The binder covers a surface of its target, a bacterial MGMT family protein, made of short helical stretches and their neighbouring loops. Lysines and arginines lie there among aromatic rings and small polar side chains.

Target sequence: MQNEPSALKKFAPDVFEYLTTIPKGKVTTYGQIARDLFLSTPRLVGKILHQNPDSSQFPCHRVVFSDGRLAPGYAFGGAKVQEQKLRAEGVIFKKNKVDLSKCLF

The starting design is an antibody Fv: VH: QVELVQSGAEVKKPGESLKISCKGSGYSFTNSTIGWVRQAPGKGLEWMGEIYVGFGDTEYSPSFQGQVTISADKSISTAYLQWSSLKASDTAMYYCARLSEENMGLDYWGQGTLVTVSS VL: DIALTQPASVSGSPGQSITISCTGTSSDDDVLNVVSWYQQHPGKAPKLMIYEVSHRPSGVSNRFSGSKSGNTASLTISGLQAEDEADYYCSSYILGLNRDVFGGGTKLTVL

Backbone model:
């Protein structure tokens, strides 16, 4: 008998497609993706983003915490690399956090 | 009005099996994630694992992988924590808690189930 | 090996401010991904007091605040009251490992 699809397998395509809608210079949050896709928890978004096969195609670096903090566990080099990518795209920071008042998608 | 109600206290002997329950109400339980947290007598909180109720996917702490089984029956809005063979060291309070739908925290907790394992 | 270290106890008098620390292991640059703080009165279930380092859930007094500097998160309680006497736990959800880790807990005594 074939194994049932996991939540990751079920929702990963939707989350990665969602990422493609976030323009350069904008970010969203784990919570917003979870709400928009009717997922049970932002943790599921985090699990899916960590398995991103291609960061150039699926811009997971544009996902931050609800206060604008970056992800220390960002799969492609941690928060410093995520910050570098976001600054290169014109995302505005306030201290060490993304300024969500200016950059939230 | 979110509420998690756990099954009553248990007194068991080493080697016995046990399945304790956590019933949710006041929200869409099927679309939730339920975590389990252990607290040994006089000790701190330990995350055991979680279940994504609608799909049955589980995550376990390495300390508990293979030691317990987390499951759910979404038709009756209930999550379970189960041992096939209890040890005296399993004596503890066990809490279920819901992962927040909006953040990464455990926002609603059950009242706890005290499990005592002794001869 | 991931651990969160808290002081075993802290104390303060009514009206004072106190701070409880939560420090990740030095072998991991930042295990404090998503920090939460829980209050537990004797015989009761824990209550979420702070999520995502510094946010308060609805219904939690603004006397409770959270912050993070480097590999140390802090819970600060201002205007200390007798009802604040409880155990306090930090936790961190660690992205990439898909698990929570709790600190050892801190007993707060109000003298």
């Amino acid at each position: 008998m074939q194994n049932e699809p996991s939540a990751l397998k079920k929702f990963a395509p939707d989350v990665f497609e969602y990422l493609t809608t976030i323009p350069k210079g904008k970010v969203t949050t784990y919570g917003q993706i979870a709400r928009d896709l009717f997922l049970s928890t932002p943790r599921l978004v985090g699990k899916i983003l960590h398995q991103n096969p291609d960061s150039s195609q699926f811009p997971c670096h544009r996902v931050v915490f609800s206060d604008g903090r970056l992800a220390p566990g960002y799969a492609f080099g941690g928060a410093k690399v995520q910050e570098q990518k976001l600054r290169a795209e014109g995302v505005i920071f306030k201290k060490n956090k993304v300024d969500l008042s200016k950059c939230l998608f | 009005q979110v509420e998690l109600v756990q099954s009553g206290a248990e007194v068991k002997k080493p080697g016995e099996s046990l399945k304790i329950s956590c019933k949710g109400s006041g929200y869409s339980f099927t679309n939730s994630t339920i975590g389990w947290v252990r607290q040994a007598p006089g000790k701190g909180l330990e995350w055991m694992g979680e279940i994504y109720v609608g799909f049955g996917d589980t995550e376990y702490s390495p300390s508990f992988q293979g030691q317990v089984t987390i499951s759910a029956d979404k038709s009756i809005s209930t999550a379970y924590l189960q041992w096939s063979s209890l040890k005296a060291s399993d004596t503890a309070m066990y809490y279920c808690a819901r992962l927040s739908e909006e953040n990464m925290g455990l926002d609603y907790w059950g009242q706890g189930t005290l499990v005592t394992v002794s001869s | 090996d991931i651990a969160l270290t808290q002081p075993a106890s802290v104390s303060g008098s009514p009206g004072q401010s106190i701070t409880i620390s939560c420090t990740g292991t030095s072998s991991d640059d930042d295990v404090l991904n998503v920090v939460s703080w829980y209050q537990q009165h004797p015989g009761k279930a824990p209550k979420l007091m702070i999520y995502e380092v510094s946010h308060r859930p609805s219904g939690v007094s603004n006397r409770f605040s959270g912050s993070k500097s480097g590999n140390t998160a802090s819970l600060t309680i201002s205007g200390l009251q007798a009802e604040d006497e409880a155990d306090y736990y930090c936790s961190s959800y660690i992205l990439g490992l898909n698990r929570d880790v709790f600190g050892g807990g801190t007993k707060l005594t109000v003298l």

Numbering is sequential along each chain. Binder residues carry the prefix VH or VL, and residues without one belong to the target. CDR-H2 meets the helix bearing A7, K10 and F11, CDR-H3 and CDR-L3 flank R43, and CDR-L1 and CDR-L2 cover the loop from F65 to P72. All structures here are modeled, so read every effect on binding as a prediction. Each round edits the incumbent, the best design so far.

Round 1. VH M104, in CDR-H3, lies against Y30, P42 and R43, and its backbone hydrogen-bonds to R43. VL H55, in CDR-L2, touches D67. What do VH M104N and VL H55N do?

Result: The pair is predicted to be severely damaging, and no reliable bound structure emerges. Short, polar asparagine probably cannot replace methionine's nonpolar packing, although the VL edit may share the blame.

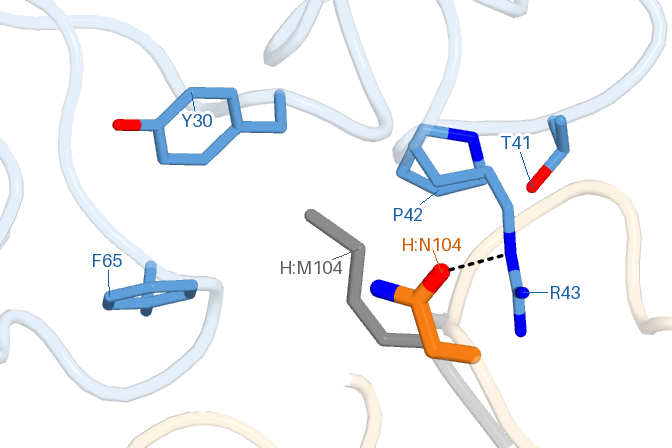
VH M104N, with the old side chain gray, the new one orange, and target residues Y30, T41, P42, R43 and F65 blue. Here and below, any dashes link polar atoms that lie close in one sampled model; only those that persist from model to model count as bonds in the text.

Round 2. What if VH M104L puts leucine in that same spot by Y30, P42 and R43, while VL V53M lengthens a CDR-L2 side chain resting on R69?

Result: Computed binding goes down. VH L104 keeps P42, R43 and the backbone hydrogen bond but trades Y30 for F65, while VL M53 still meets R69. Branched leucine may fit less well than flexible methionine, though neither edit is tested alone.

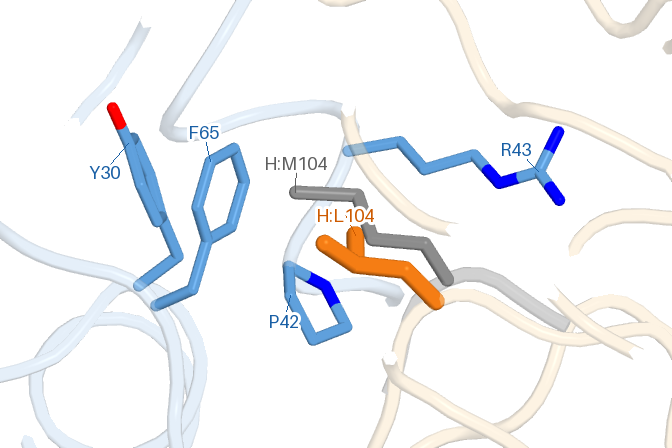
VH M104L among Y30, P42, R43 and F65.

Round 3. VH S100, in CDR-H3, only grazes S40, T41 and P42, whereas VL Y93, in CDR-L3, leans on R43. How do VH S100M and VL Y93I fare?

Result: The variant is far less likely to bind, by the model, and cannot be placed with confidence. Losing an aromatic partner for arginine could explain this, as could crowding from the larger VH side chain.

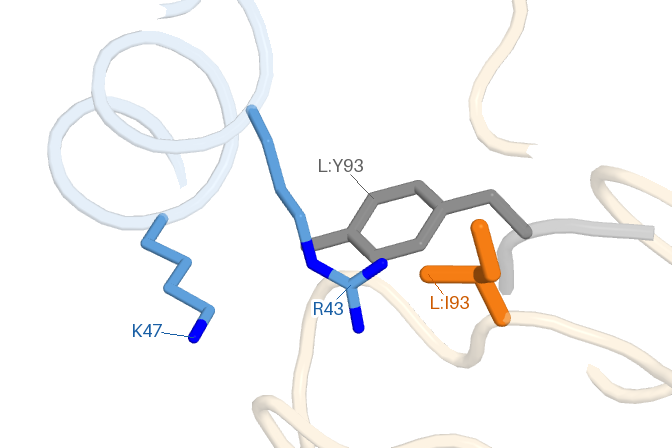
VL Y93I beside R43 and K47.

Round 4. VH F55, in CDR-H2, covers A7, K10 and F11, and VH L99, in CDR-H3, contacts T41 and R43. What follows when VH F55S and VH L99T make both smaller and polar?

Result: The edits are predicted to be tolerated, with no gain to carry forward. VH S55 touches S6, and VH T99 keeps only R43. The hydrogen bond from VH T33 to S40 disappears, but the backbones of VH N31 and VH S100 now bond to S40 and T41 respectively, which may offset the lost packing.

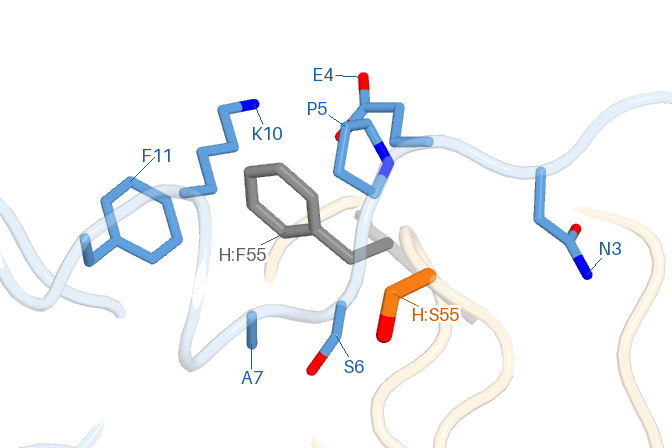
VH F55S near S6, A7, K10 and F11.

Round 5. VH D57, in CDR-H2, touches S6 and hydrogen-bonds to the backbone of A7. What happens when VH D57N accompanies VH M104Y, which replaces the methionine against Y30, P42 and R43?

Result: The predicted effect is strongly negative, leaving no dependable complex to inspect. A rigid tyrosine ring may be too bulky for the methionine's niche, and losing the aspartate's charge may add to the cost.

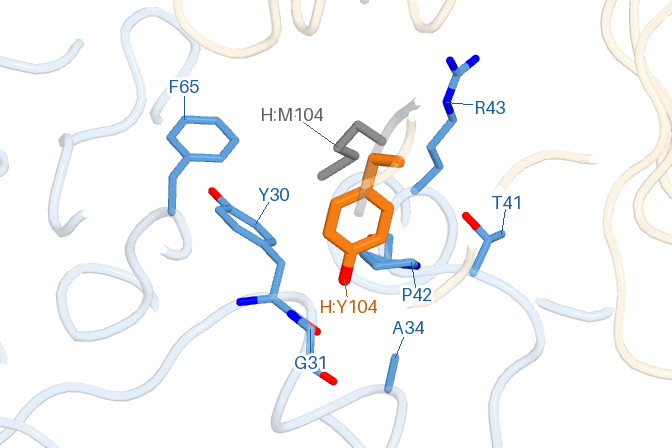
VH M104Y, overlaid on the incumbent's pose, with Y30, A34, P42, R43 and F65.

Round 6. VH E102, in CDR-H3, sits at the fringe of G31, R35 and P42. What does VH E102S change?

Result: Computed binding holds level, and the incumbent stays. Serine brushes the same three residues, suggesting that the acid contributes little in this design.

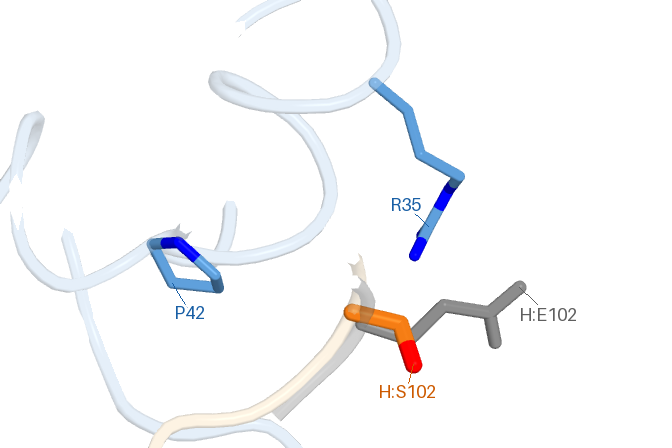
VH E102S next to R35 and P42.

Round 7. VH E101, also in CDR-H3, makes only glancing contact with S40 and P42. How does VH E101W do alongside VH M104N, which again removes the methionine from Y30, P42 and R43?

Result: This variant is predicted to bind far more weakly, and its placement is uncertain. Both variants containing VH M104N fare alike, which casts suspicion on that edit without clearing the tryptophan.

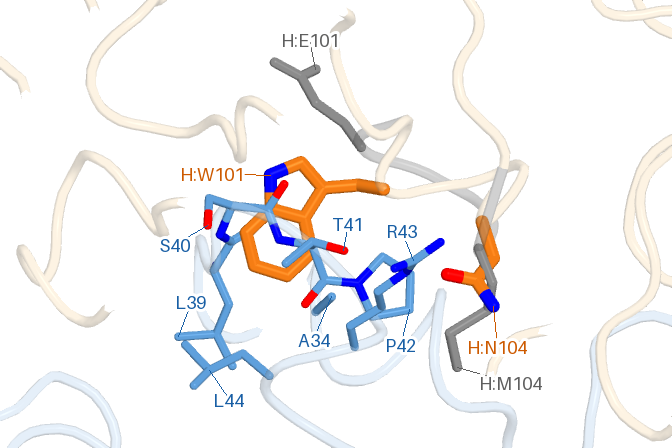
VH M104N and VH E101W, overlaid on the incumbent's pose, with A34 and L39 through L44.

Round 8. VH S100I enlarges the serine that skims S40, T41 and P42, and VL V53E puts an acid where valine meets R69. What is the effect?

Result: Computed binding falls steeply, with no trustworthy bound arrangement. Glutamate would ordinarily suit a neighbouring arginine, so bulk at VH position 100, shared with round 3, is the likelier but unproven cause.

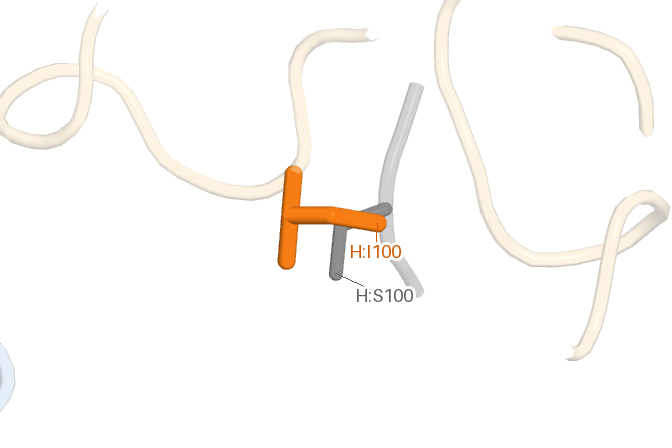
The site of VH S100I.

Round 9. What comes of VH E101R, which reverses the charge of the residue at the edge of S40 and P42?

Result: The edit is predicted to be advantageous, and this variant replaces the starting design as the incumbent. Arginine extends to A34 and L39 as well, though all its contacts are light. VH N31, in CDR-H1, gains a hydrogen bond to the F38 backbone and contact with S40, VH Y52 reaches A7, and VL N33 leaves P72. With no new salt bridge, the benefit may come from better seating of the neighbouring loops.

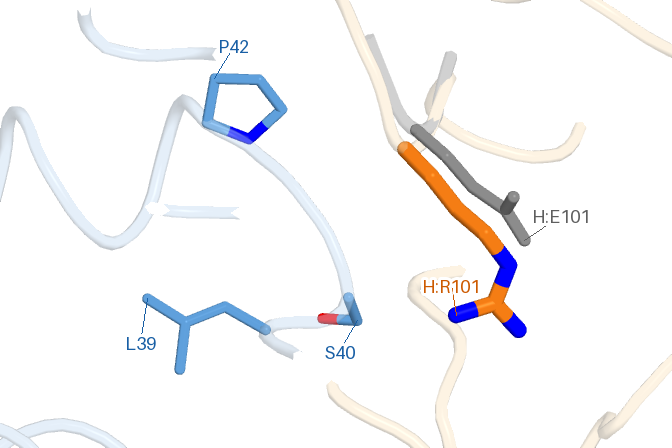
VH E101R alongside L39, S40 and P42.

Round 10. VH E50, in CDR-H2, forms a salt bridge with R43. How does the design respond to VH E50W?

Result: Predicted binding is about the same, so the edit is not kept. Tryptophan lies against R43, and its ring may compensate for the lost charge pairing. Nearby, VL L95 exchanges F65 for G46, and VL N98 loses K47.

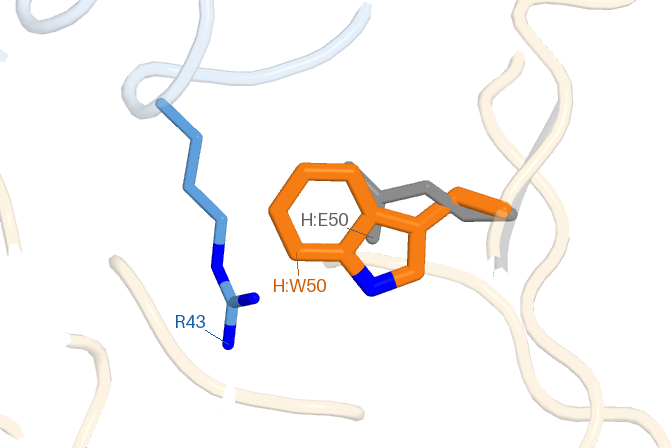
VH E50W and R43.

Round 11. VH D57N neutralizes the aspartate at S6 and A7, while VL Y93R replaces the ring against R43. Where does this leave the design?

Result: It is much less likely to bind, by the model, which settles on no convincing complex. An arginine facing R43 would plausibly be repelled. Still, both positions have been edited only in pairs, so their separate costs are unknown.

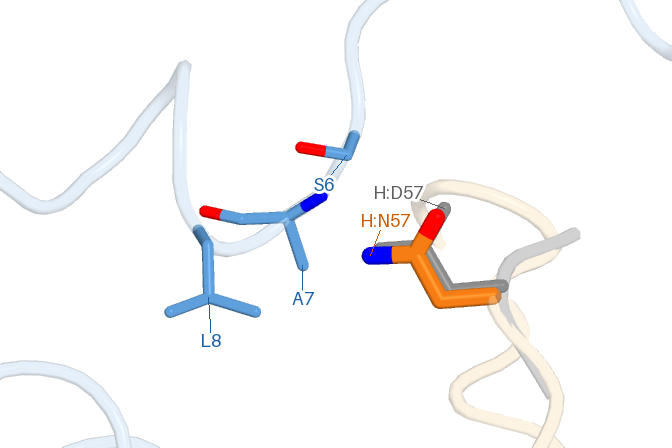
VH D57N, overlaid on the incumbent's pose, with S6, A7 and L8.

Round 12. VH E102 lightly touches G31, R35 and P42, and the framework residue VL Y51 has no lasting target contact. What do VH E102F and VL Y51L bring?

Result: The predicted effect is negative. Phenylalanine settles against R35, while VL L51 stays off the target. These contacts do not explain the loss; since serine is tolerated at VH position 102, removal of the charge alone seems an unlikely cause.

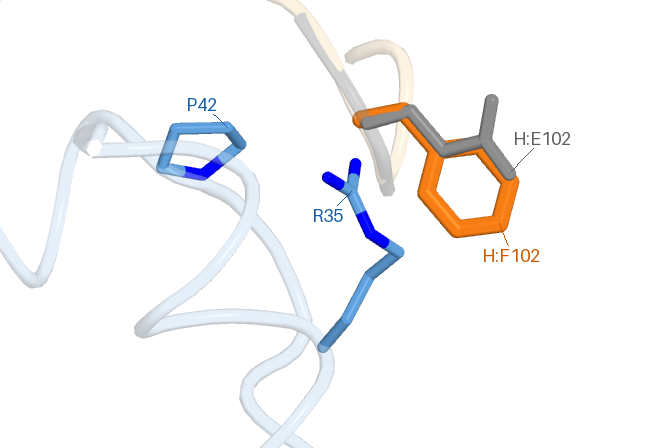
VH E102F by R35 and P42.

Round 13. VL G96, in CDR-L3, just reaches H50. What happens when VL G96Q gives it a side chain?

Result: The variant is predicted to bind more tightly and becomes the incumbent. Glutamine only brushes H50 and G73, but adjacent VL L95 gains packing against Y30 and G46. Replacing flexible glycine may steady the loop in a useful shape. That apparently outweighs losing the VH E50 salt bridge to R43 and the VH Y52 contact with T41, and bringing VL K68 near the like-charged R69.

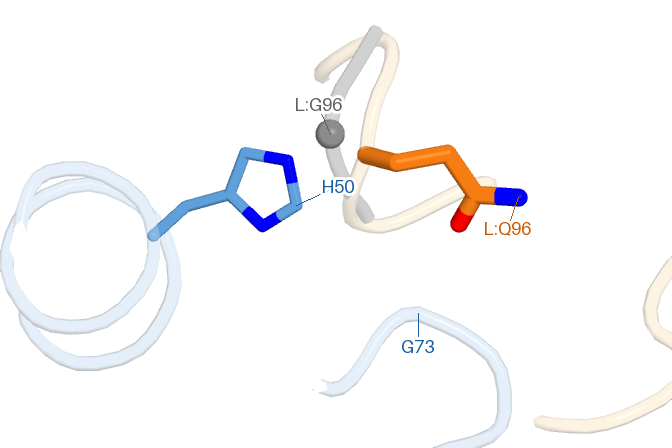
VL G96Q with H50 and G73.

Round 14. The next CDR-L3 residue, VL L97, makes no consistent contact with the target. What does VL L97K do?

Result: It is predicted to be tolerated, and the incumbent stands. Lysine finds no steady partner either, which probably explains why the added charge matters so little.

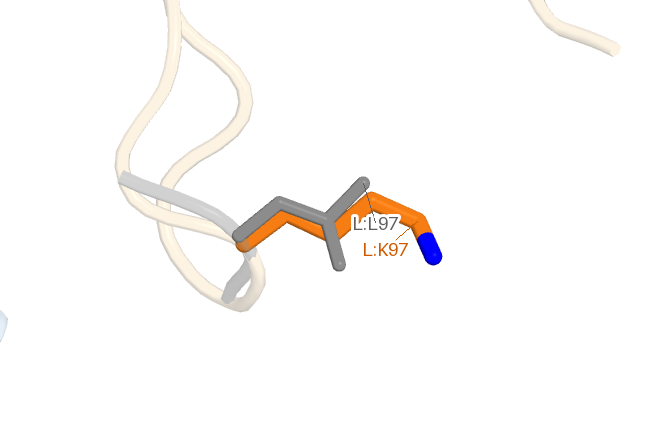
The site of VL L97K.

Round 15. VL Q96 skirts H50 and G73, and VL D100, in the same loop, forms a salt bridge with R43. How do VL Q96N and VL D100A compare?

Result: Computed binding goes down sharply. Asparagine retains only a faint contact with H50, and alanine scarcely reaches R43. The lost VL salt bridge is the likelier cause, though it is not isolated. VH E50 pairs with R43 again and VH K74 pairs with E4, yet these do not rescue the variant.

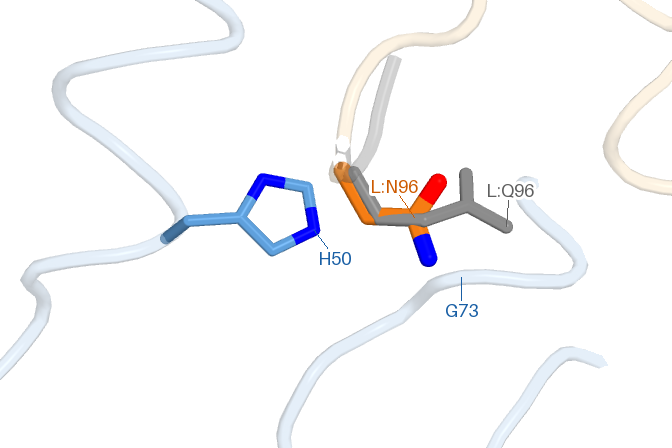
VL Q96N near H50 and G73.

Round 16. VH L99 rests on T41 and R43, while VH R101 loosely borders A34 and the stretch from F38 to P42. What follows from VH L99W with VH R101S?

Result: Together they are predicted to be highly damaging. Tryptophan keeps R43 but loses T41, and serine grazes only S40 through P42. Hydrogen bonds vanish between VH N31 and F38, VH M104 and R43, and VL E52 and the S66 backbone. The added bulk, the missing arginine or both may unseat CDR-H3.

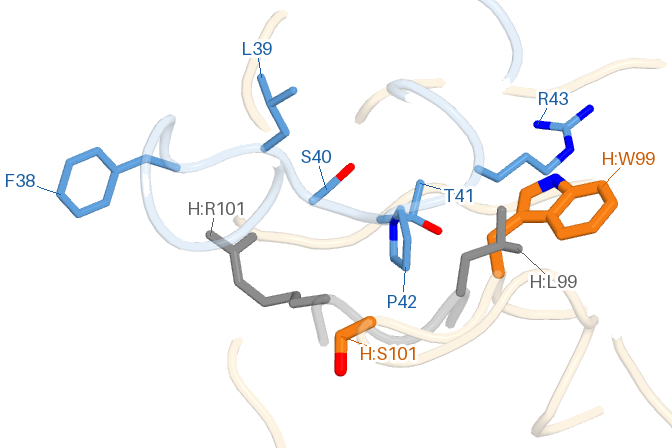
VH R101S and VH L99W along F38 through R43.

Round 17. VH F55 lies over S6, A7, K10 and F11, and VL V34, in CDR-L1, touches F65. What is the effect of VH F55E with VL V34W?

Result: Computed binding goes up, and both edits enter the incumbent. Glutamate gives up F11 but keeps the other contacts and forms a salt bridge with K10, while nearby VH D57 adds P5 and a hydrogen bond to the S6 backbone. Tryptophan spans Y30 and F65, taking both over from VL L95. Charge pairing and broader aromatic packing are each plausible reasons, and the credit cannot be divided.

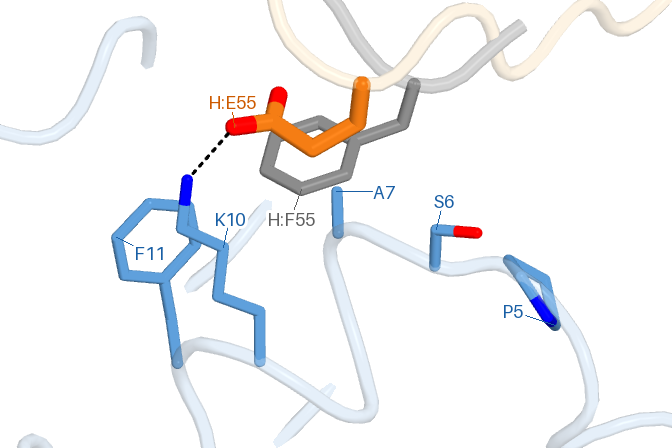
VH F55E beside P5, S6, A7, K10 and F11.

Round 18. VH Y52, in CDR-H2, sits against A7, T41 and L44. What happens when VH Y52F removes its hydroxyl?

Result: The predicted effect is neutral, so tyrosine stays. Phenylalanine keeps the same partners, suggesting that the ring does the work, although VH D57 loses its P5 contact and its bond to the S6 backbone.

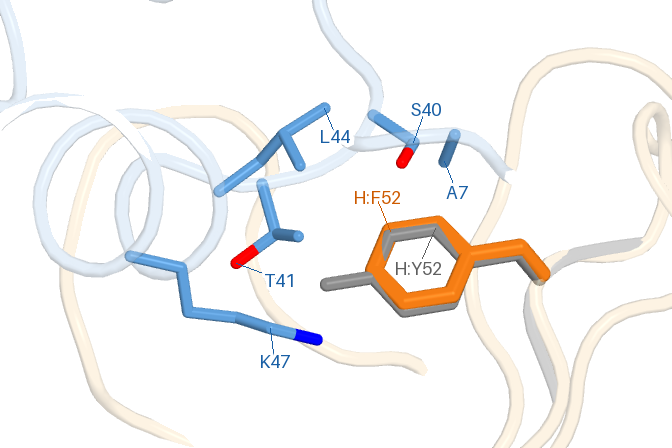
VH Y52F among A7, S40, T41, L44 and K47.

The best design of the series is the incumbent from round 17, carrying VH F55E, VH E101R, VL V34W and VL G96Q. It is predicted to bind far more tightly than the starting design, and its interface is modeled with confidence.

Its sequences: VH: QVELVQSGAEVKKPGESLKISCKGSGYSFTNSTIGWVRQAPGKGLEWMGEIYVGEGDTEYSPSFQGQVTISADKSISTAYLQWSSLKASDTAMYYCARLSRENMGLDYWGQGTLVTVSS VL: DIALTQPASVSGSPGQSITISCTGTSSDDDVLNWVSWYQQHPGKAPKLMIYEVSHRPSGVSNRFSGSKSGNTASLTISGLQAEDEADYYCSSYILQLNRDVFGGGTKLTVL

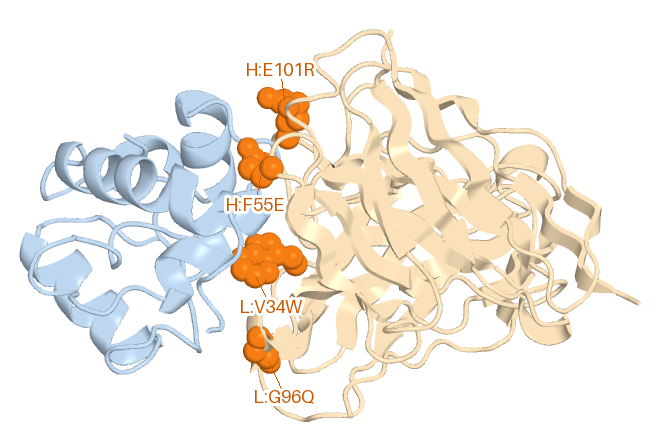
The whole final complex, with the target pale blue, the binder pale orange, and side chains that differ from the start as orange spheres.

Against this target, the predictions favor a binder that surrounds R43 with a flexible nonpolar methionine at VH 104, an aromatic ring at VL 93 and an acid at VL 100. Every variant that alters one of these loses computed binding, though each also carries a second edit. The other acid near R43, VH E50, appears replaceable by tryptophan.

Around that centre, they favor acids at VH 55 and VH 59 facing K10 and K47, an aspartate at VH 57 bonding to the target's backbone, a ring at VH 52, and tryptophan at VL 34 across Y30 and F65. Arginine at VH 101 and glutamine at VL 96 each improve predicted binding with little direct contact, perhaps by positioning their neighbours. The predictions counsel against bulky replacements at VH 99 and VH 100, a positive charge at VL 93, and shorter, branched or aromatic substitutes for VH M104.